Side-chain substitutions in a nanobody against a DUF2442 domain-containing protein

The site on this target, a DUF2442 domain-containing protein from Ignavibacteriota, mixes two kinds of chemistry. Exposed aliphatic side chains run along a helix and into the C-terminal tail, interspersed with polar and charged groups. A binder has to cover the hydrophobic surface while accommodating its polar neighbors.

Target sequence: MNKIIKLVPFDDFQLYVEYSDGLNGKINFSKMLKRKEYKSLNNLEEFRKVRIDNKTKDIIWECGVTMCKNATRNMLILMNEVKSLKLPINL

Starting nanobody: QVQLQESGGGLVQAGGSLRLSCKASGITFSLYPMTWYRQAPGKERELVALILKGGLKLTVDSVKGRFTISRDNVQNTVYLEMNNLKPEDTAVYYCNARRRGSTVEYWGQGTQVTVSS

Predicted starting complex, target first:
């Protein structure tokens, strides 16, 4: 039962995401916003308009960009483990 | 006593493929994140790939799309599938086991990979 329960956008293009099992963290969108699929979010006004889609339970922005809840979860797990293991890699 | 034993290295032409193996003993393998590192002559050892106990994995940008890490918790073995090899991939490859929040880590003896142009 790994659903998103909280989203908080920040002015530095980070998105806090929290899951029902307590997994949480901030995702830095700065690199992602350079990709064609995400470039419409390179505007803080648009980036703030984020919600959990009622049907898919994915992350959705008002402009129509979506991000898979399971892909987001895997990204957070990897970020947290890289940090915990003190591995010399930046995500 | 913890042992990590790499195998599968060798000489291969550019564009070729190799599969490295690392067999672990003396640990509860299924609970360990496993990593591959490599070290070219005169260079610092660098991380290549990571696989978590649950199977989530990543590779560094320089090998993304070419290398794949995997694990077999029944055989206590971690693998590195290397495709489209380049001369710059020439290095000694090491597997590593490390616990969460610990400075204690275990290294294999390494296996040489040489990619000729």
């Amino acid at each position: 039962m790994n659903k998103i329960i909280k989203l908080v956008p920040f002015d530095d293009f980070q998105l806090y995401v929290e899951y029902s099992d307590g997994l949480n963290g901030k995702i830095n969108f700065s690199k992602m916003l350079k990709r064609k699929e995400y470039k419409s979010l390179n505007n803080l006004e648009e980036f703030r308009k984020v919600r959990i889609d009622n049907k898919t339970k994915d992350i959705i922005w008002e402009c129509g960009v979506t991000m898979c809840k399971n892909a987001t979860r895997n990204m957070l797990i990897l970020m947290n483990e890289v940090k915990s293991l003190k591995l010399p890699i930046n995500l | 006593q913890v042992q990590l034993q790499e195998s599968g290295g060798g000489l291969v032409q550019a564009g070729g493929s190799l599969r490295l193996s690392c067999k672990a003993s003396g640990i509860t393998f299924s609970l360990y994140p496993m990593t591959w590192y490599r070290q070219a002559p005169g260079k610092e050892r660098e991380l290549v790939a990571l696989i978590l106990k649950g199977g989530l994995k990543l590779t560094v940008d320089s090998v993304k799309g070419r290398f794949t890490i995997s694990r077999d918790n029944v055989q206590n073995t971690v693998y590195l599938e290397m495709n489209n090899l380049k001369p710059e991939d020439t290095a000694v490859y090491y597997c590593n086991a490390r616990r969460r929040g610990s400075t204690v880590e275990y290294w294999g003896q390494g296996t040489q990979v040489t990619v000729s142009s």

All structures and binding outcomes here are computed, and none has been measured. Numbering is sequential along each chain and follows no antibody scheme. Each variant is made from the best nanobody so far, called the reference, and compared with it.

Variant 1. P33A replaces a CDR1 proline that rests against target L85. One would expect this variant to bind more tightly than the starting design, and it becomes the reference. Alanine only grazes L85. Framework Y37 gains contact with target P88, while binder L50, R98 and R100 lose packing on target L87, L85 and S84, respectively. These contacts do not readily explain the gain, though removing the ring may let the nanobody settle differently.

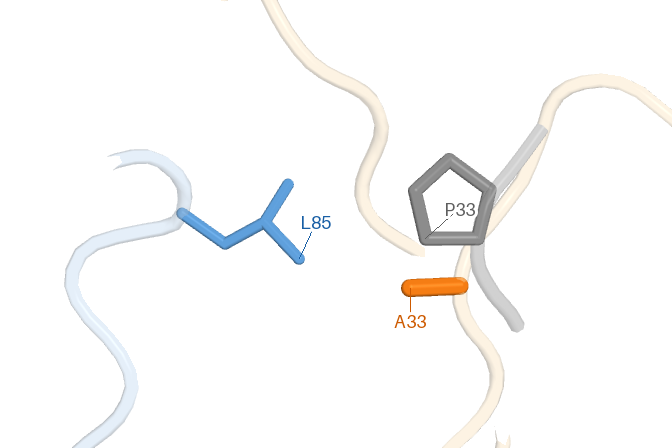
P33A beside target L85, with the old side chain gray, the new one orange and target residues blue. These views use one predicted model apiece and draw its polar contacts as dashes; some don't hold up in repeat predictions, and the text doesn't count them.

Variant 2. L56E changes a CDR2 leucine lying on target N74, I77 and L78, and R99Q changes a CDR3 arginine at the edge of target L85. The predicted interface is far worse than that of the reference, which is kept. No reliable bound structure emerges. A carboxylate on a largely hydrophobic patch is the likelier cause, although the substitutions are not separated.

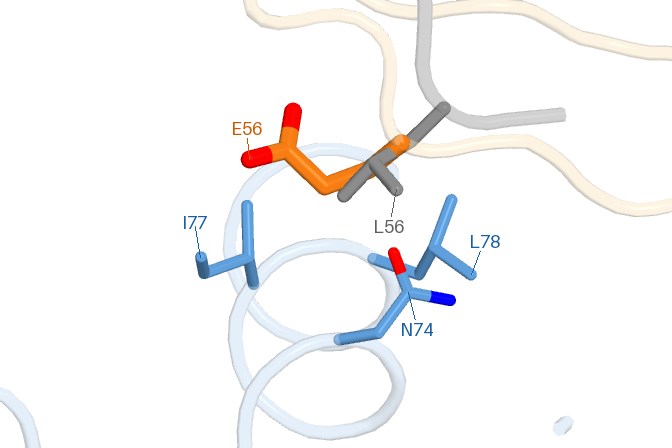
L56E with target N74, I77 and L78.

Variant 3. L52Y, L56Y and L58F put aromatic rings in place of three CDR2 leucines. L52 contacts target L78 and E81, L56 covers target N74, I77 and L78, and L58 meets target I89 and L91. After these substitutions, the predicted affinity is much lower, and the reference stands. The nanobody cannot be placed with confidence, possibly because the rings crowd CDR2 against the helix.

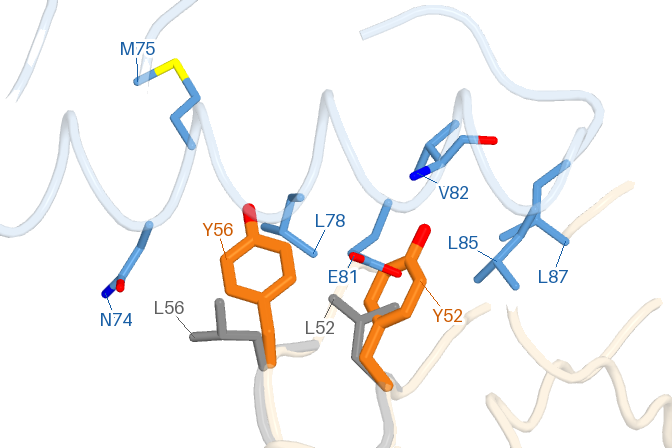
L52Y and L56Y overlaid on the reference pose, near target N74, L78, E81 and V82.

Variant 4. L50F enlarges a CDR2 residue that only brushes target L78, V82 and L87. One would expect this variant to bind about as tightly as the reference, so it is not adopted. The ring packs against all three and target I89, while binder T35 loses target L87. There appears to be room here, but filling it brings no net advantage.

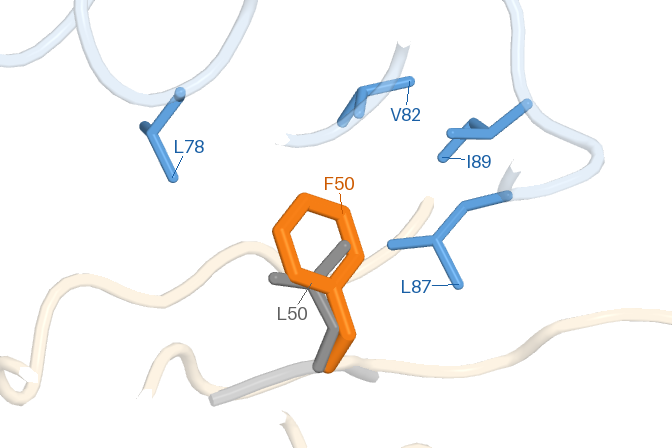
L50F among target L78, V82, L87 and I89.

Variant 5. L58Y replaces the leucine on target I89 and L91. R98K replaces a CDR3 arginine that hydrogen-bonds to the backbone of target L85 and K86 and lies against target L87. The modelled interface is better than that of the reference, and both substitutions are carried forward. Y58 keeps the tail contacts and also reaches target L78, while K98 packs on L85 and retains the hydrogen bond to it. Binder T35 and L47 lose L87, and binder L56 loses L78. A ring spanning helix and tail may account for the gain, but the lysine could also contribute.

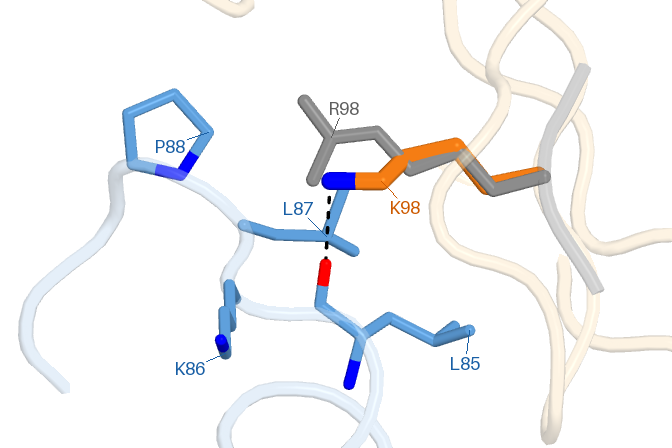
R98K beside target L85, K86, L87 and P88.

Variant 6. A33N, L50F and Y58I alter the alanine grazing target L85, the leucine loosely facing target L78, V82, L87 and I89, and the tyrosine on target L78, I89 and L91. After these substitutions, the computed affinity is lower, and the reference is retained. N33 packs on L85, F50 engages its four neighbors, and binder L56 regains L78, but I58 holds only L91. Since L50F alone was neutral in an earlier background, the shortened reach at 58 or the polar amide at 33 is the more probable cause.

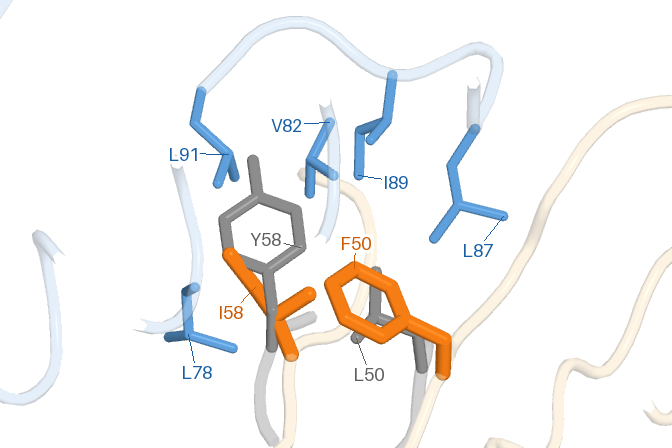
L50F and Y58I with target L78, V82, L87, I89 and L91.

Variant 7. L31I changes a CDR1 leucine with no consistent target contact. One would expect binding to be about as tight as that of the reference, which remains in place. Isoleucine makes no lasting contact either, which probably explains the indifference.

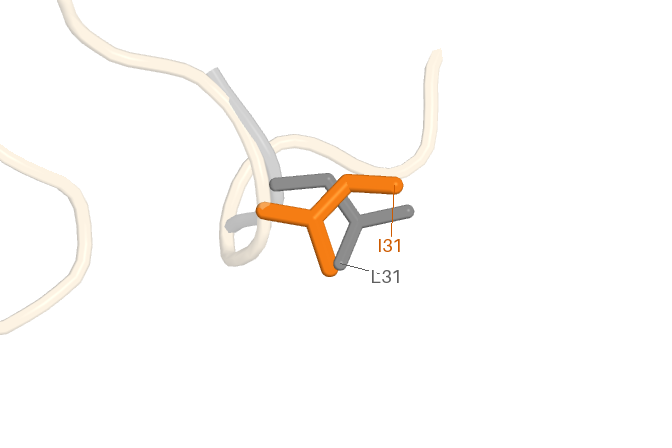
L31I, with no target residue near enough to be drawn.

Variant 8. A33L enlarges the alanine beside target L85. R100F replaces a CDR3 arginine that only skims target S84 and L85 in the reference, though it formed a salt bridge with target E81 in the starting design. The predicted interface is far worse, and neither substitution is kept. No dependable pose is found. Leucine may crowd L85, or phenylalanine may suit the polar surroundings of E81 and S84 poorly.

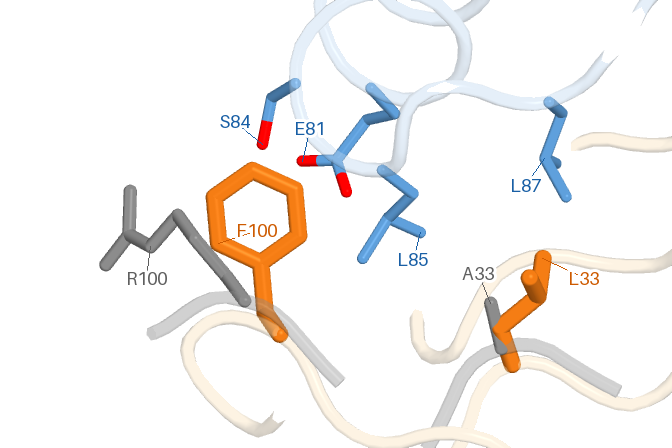
R100F and A33L near target E81, S84, L85 and L87.

Variant 9. A33E, L56I and Y58F alter the alanine near target L85, the leucine on target N74 and I77, and the tyrosine on target L78, I89 and L91. After these substitutions, the expected affinity is lower, leaving the reference unchanged. I56 and F58 preserve their predecessors' contacts, and binder L50 gains target L87. E33 packs on L85 but brings its negative charge close to target E81, making repulsion the most plausible explanation.

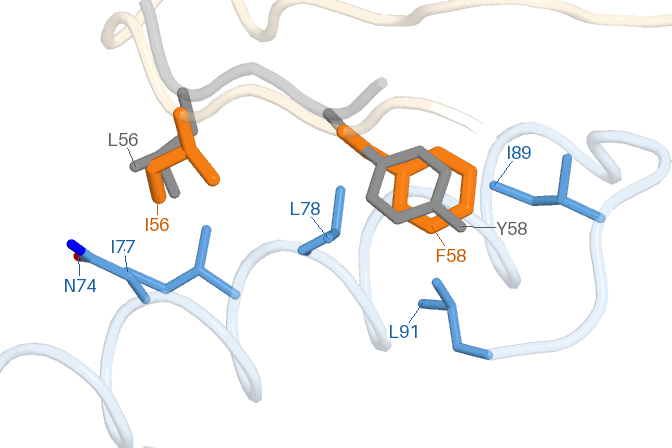
Y58F and L56I with target N74, I77, L78, I89 and L91.

Variant 10. L52W and L56F replace the leucine on target L78 and E81 and the leucine on target N74 and I77. One would expect this variant to bind far more weakly than the reference, and it is set aside. It yields no convincing complex. As in variant 3, paired rings at 52 and 56 seem too bulky for the helix face, though neither position is tested alone.

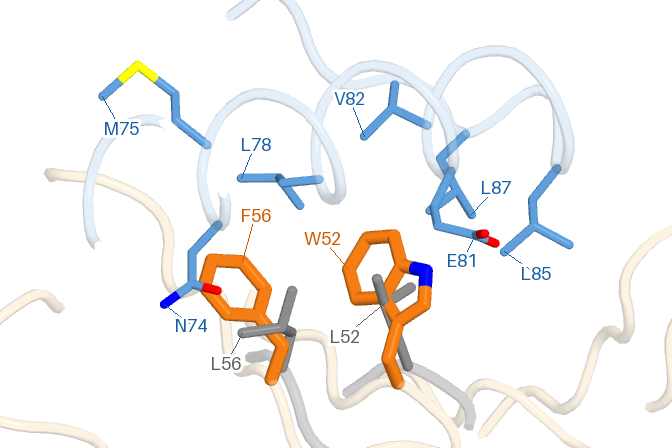
L52W and L56F near target N74, L78, E81 and V82.

Variant 11. L52I and L56I change the same two helix-contacting leucines, and K57T replaces the neighboring lysine, which has no steady partner on the target. The computed interface is better than that of the reference, and all three are carried forward. I52 adds target I77 to L78 and E81, I56 keeps target N74 and I77, and T57 lightly touches L78. Binder L50 now packs on target L87 and I89. The β-branched side chains may fit CDR2 more closely to the target, but no single substitution can be credited.

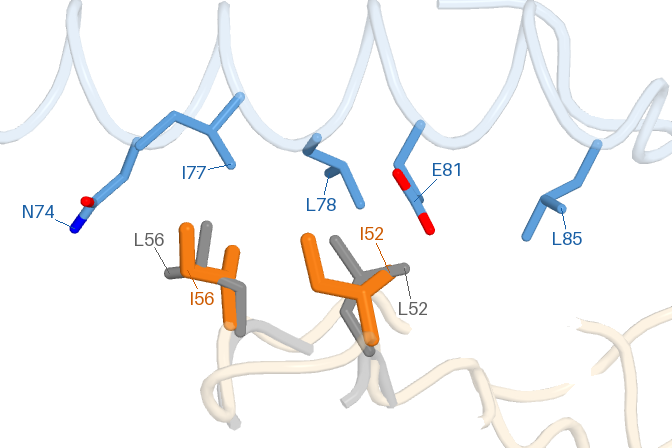
L52I and L56I against target N74, I77, L78, E81 and L85.

Variant 12. I52K replaces the isoleucine on target I77, L78 and E81. K98E replaces the lysine that hydrogen-bonds to the target L85 backbone and packs on target L85 and L87, and R99M replaces the arginine grazing L85. After these substitutions, the predicted affinity is much lower, and the reference holds. The binding pose is uncertain. Lysine at 52 would bring charge onto hydrophobic surface, and glutamate at 98 cannot donate a side-chain hydrogen bond to a backbone carbonyl, so either could be responsible.

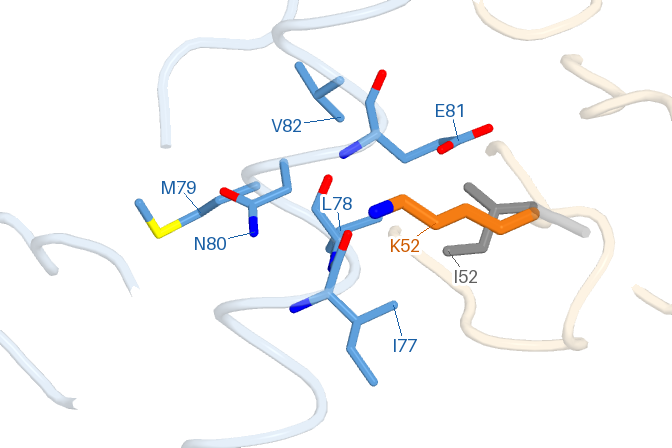
I52K overlaid on the reference pose, near target I77, L78, E81 and V82.

Variant 13. Y58F removes the hydroxyl from the ring on target L78, I89 and L91, and R99K changes the arginine bordering target L85. One would expect about the same binding as for the reference, which is kept. Both positions keep their contacts. The hydroxyl therefore seems dispensable, which also argues against blaming F58 in variants 3 and 9.

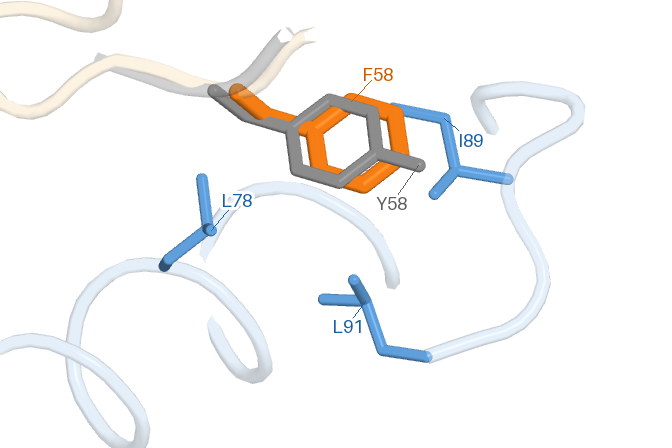
Y58F with target L78, I89 and L91.

Variant 14. R99I removes the charge from the same CDR3 position at the margin of target L85. The predicted interface is about equal to that of the reference, and the substitution is not retained. Isoleucine also just grazes L85. This tolerance suggests that the losses in variants 2 and 12 arise at other positions.

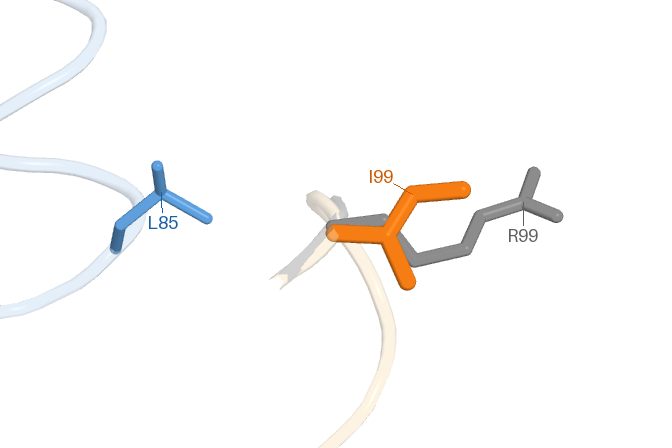
R99I beside target L85.

Variant 15. L50R replaces the leucine now packed against target L87 and I89. After this substitution, the modelled affinity is much lower, and the reference stays. No trustworthy pose is obtained. Because phenylalanine was tolerated here, burying a charge among hydrophobic residues is a likelier cause than size alone.

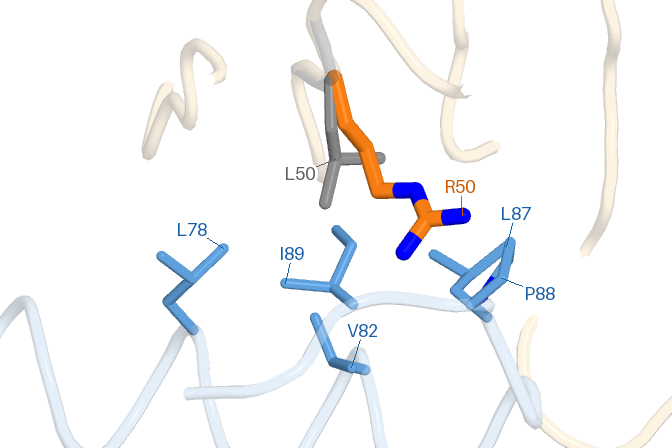
L50R overlaid on the reference pose, among target L78, V82, L87, P88 and I89.

Variant 16. T57M lengthens the CDR2 residue in slight contact with target L78. One would expect this variant to bind about as tightly as the reference, so threonine remains. Methionine makes the same marginal contact, suggesting that this side chain contributes little.

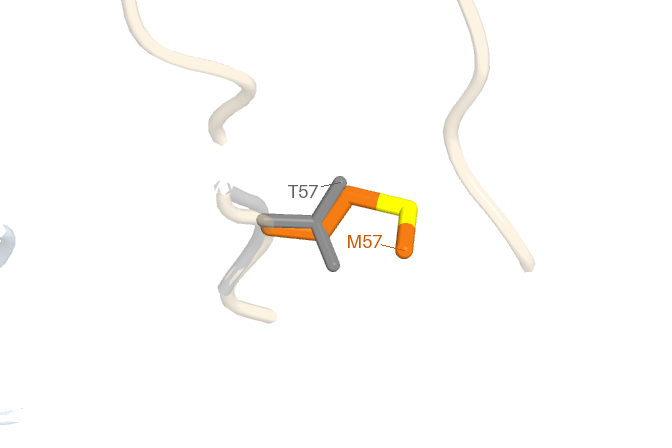
T57M, with no target residue within drawing distance.

The best design overall is variant 11, which carries P33A, L52I, L56I, K57T, L58Y and R98K. It is predicted to bind far better than the starting nanobody, with moderate confidence in the modelled interface.

Final nanobody: QVQLQESGGGLVQAGGSLRLSCKASGITFSLYAMTWYRQAPGKERELVALIIKGGITYTVDSVKGRFTISRDNVQNTVYLEMNNLKPEDTAVYYCNAKRRGSTVEYWGQGTQVTVSS

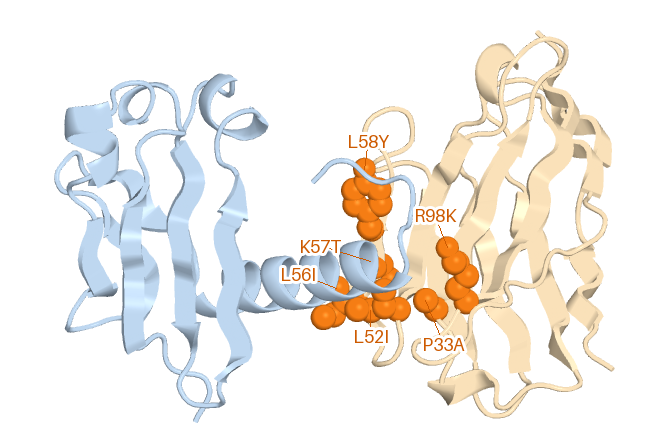
The final complex, with the target pale blue, the nanobody pale orange and side chains that differ from the start as orange spheres.

For this target, the predictions favor a hydrophobic CDR2 surface flanked by basic residues from CDR3. Isoleucines at binder positions 52 and 56 cover target N74, I77, L78 and E81, and an aromatic ring at 58 links target L78 to I89 and L91. A nonpolar residue at 50 meets target L87 and I89, while framework Y37 and L47 support target P88. In CDR3, K98 hydrogen-bonds to the target L85 backbone and R100 pairs with target E81. Alanine is the favored residue among those tried at 33, whereas 31, 57 and 99 tolerate some variation. The predictions argue against arginine at 50 and, from combined substitutions only, against charges or paired aromatic rings at 52 and 56, acidic residues at 33 or 98, and phenylalanine at 100.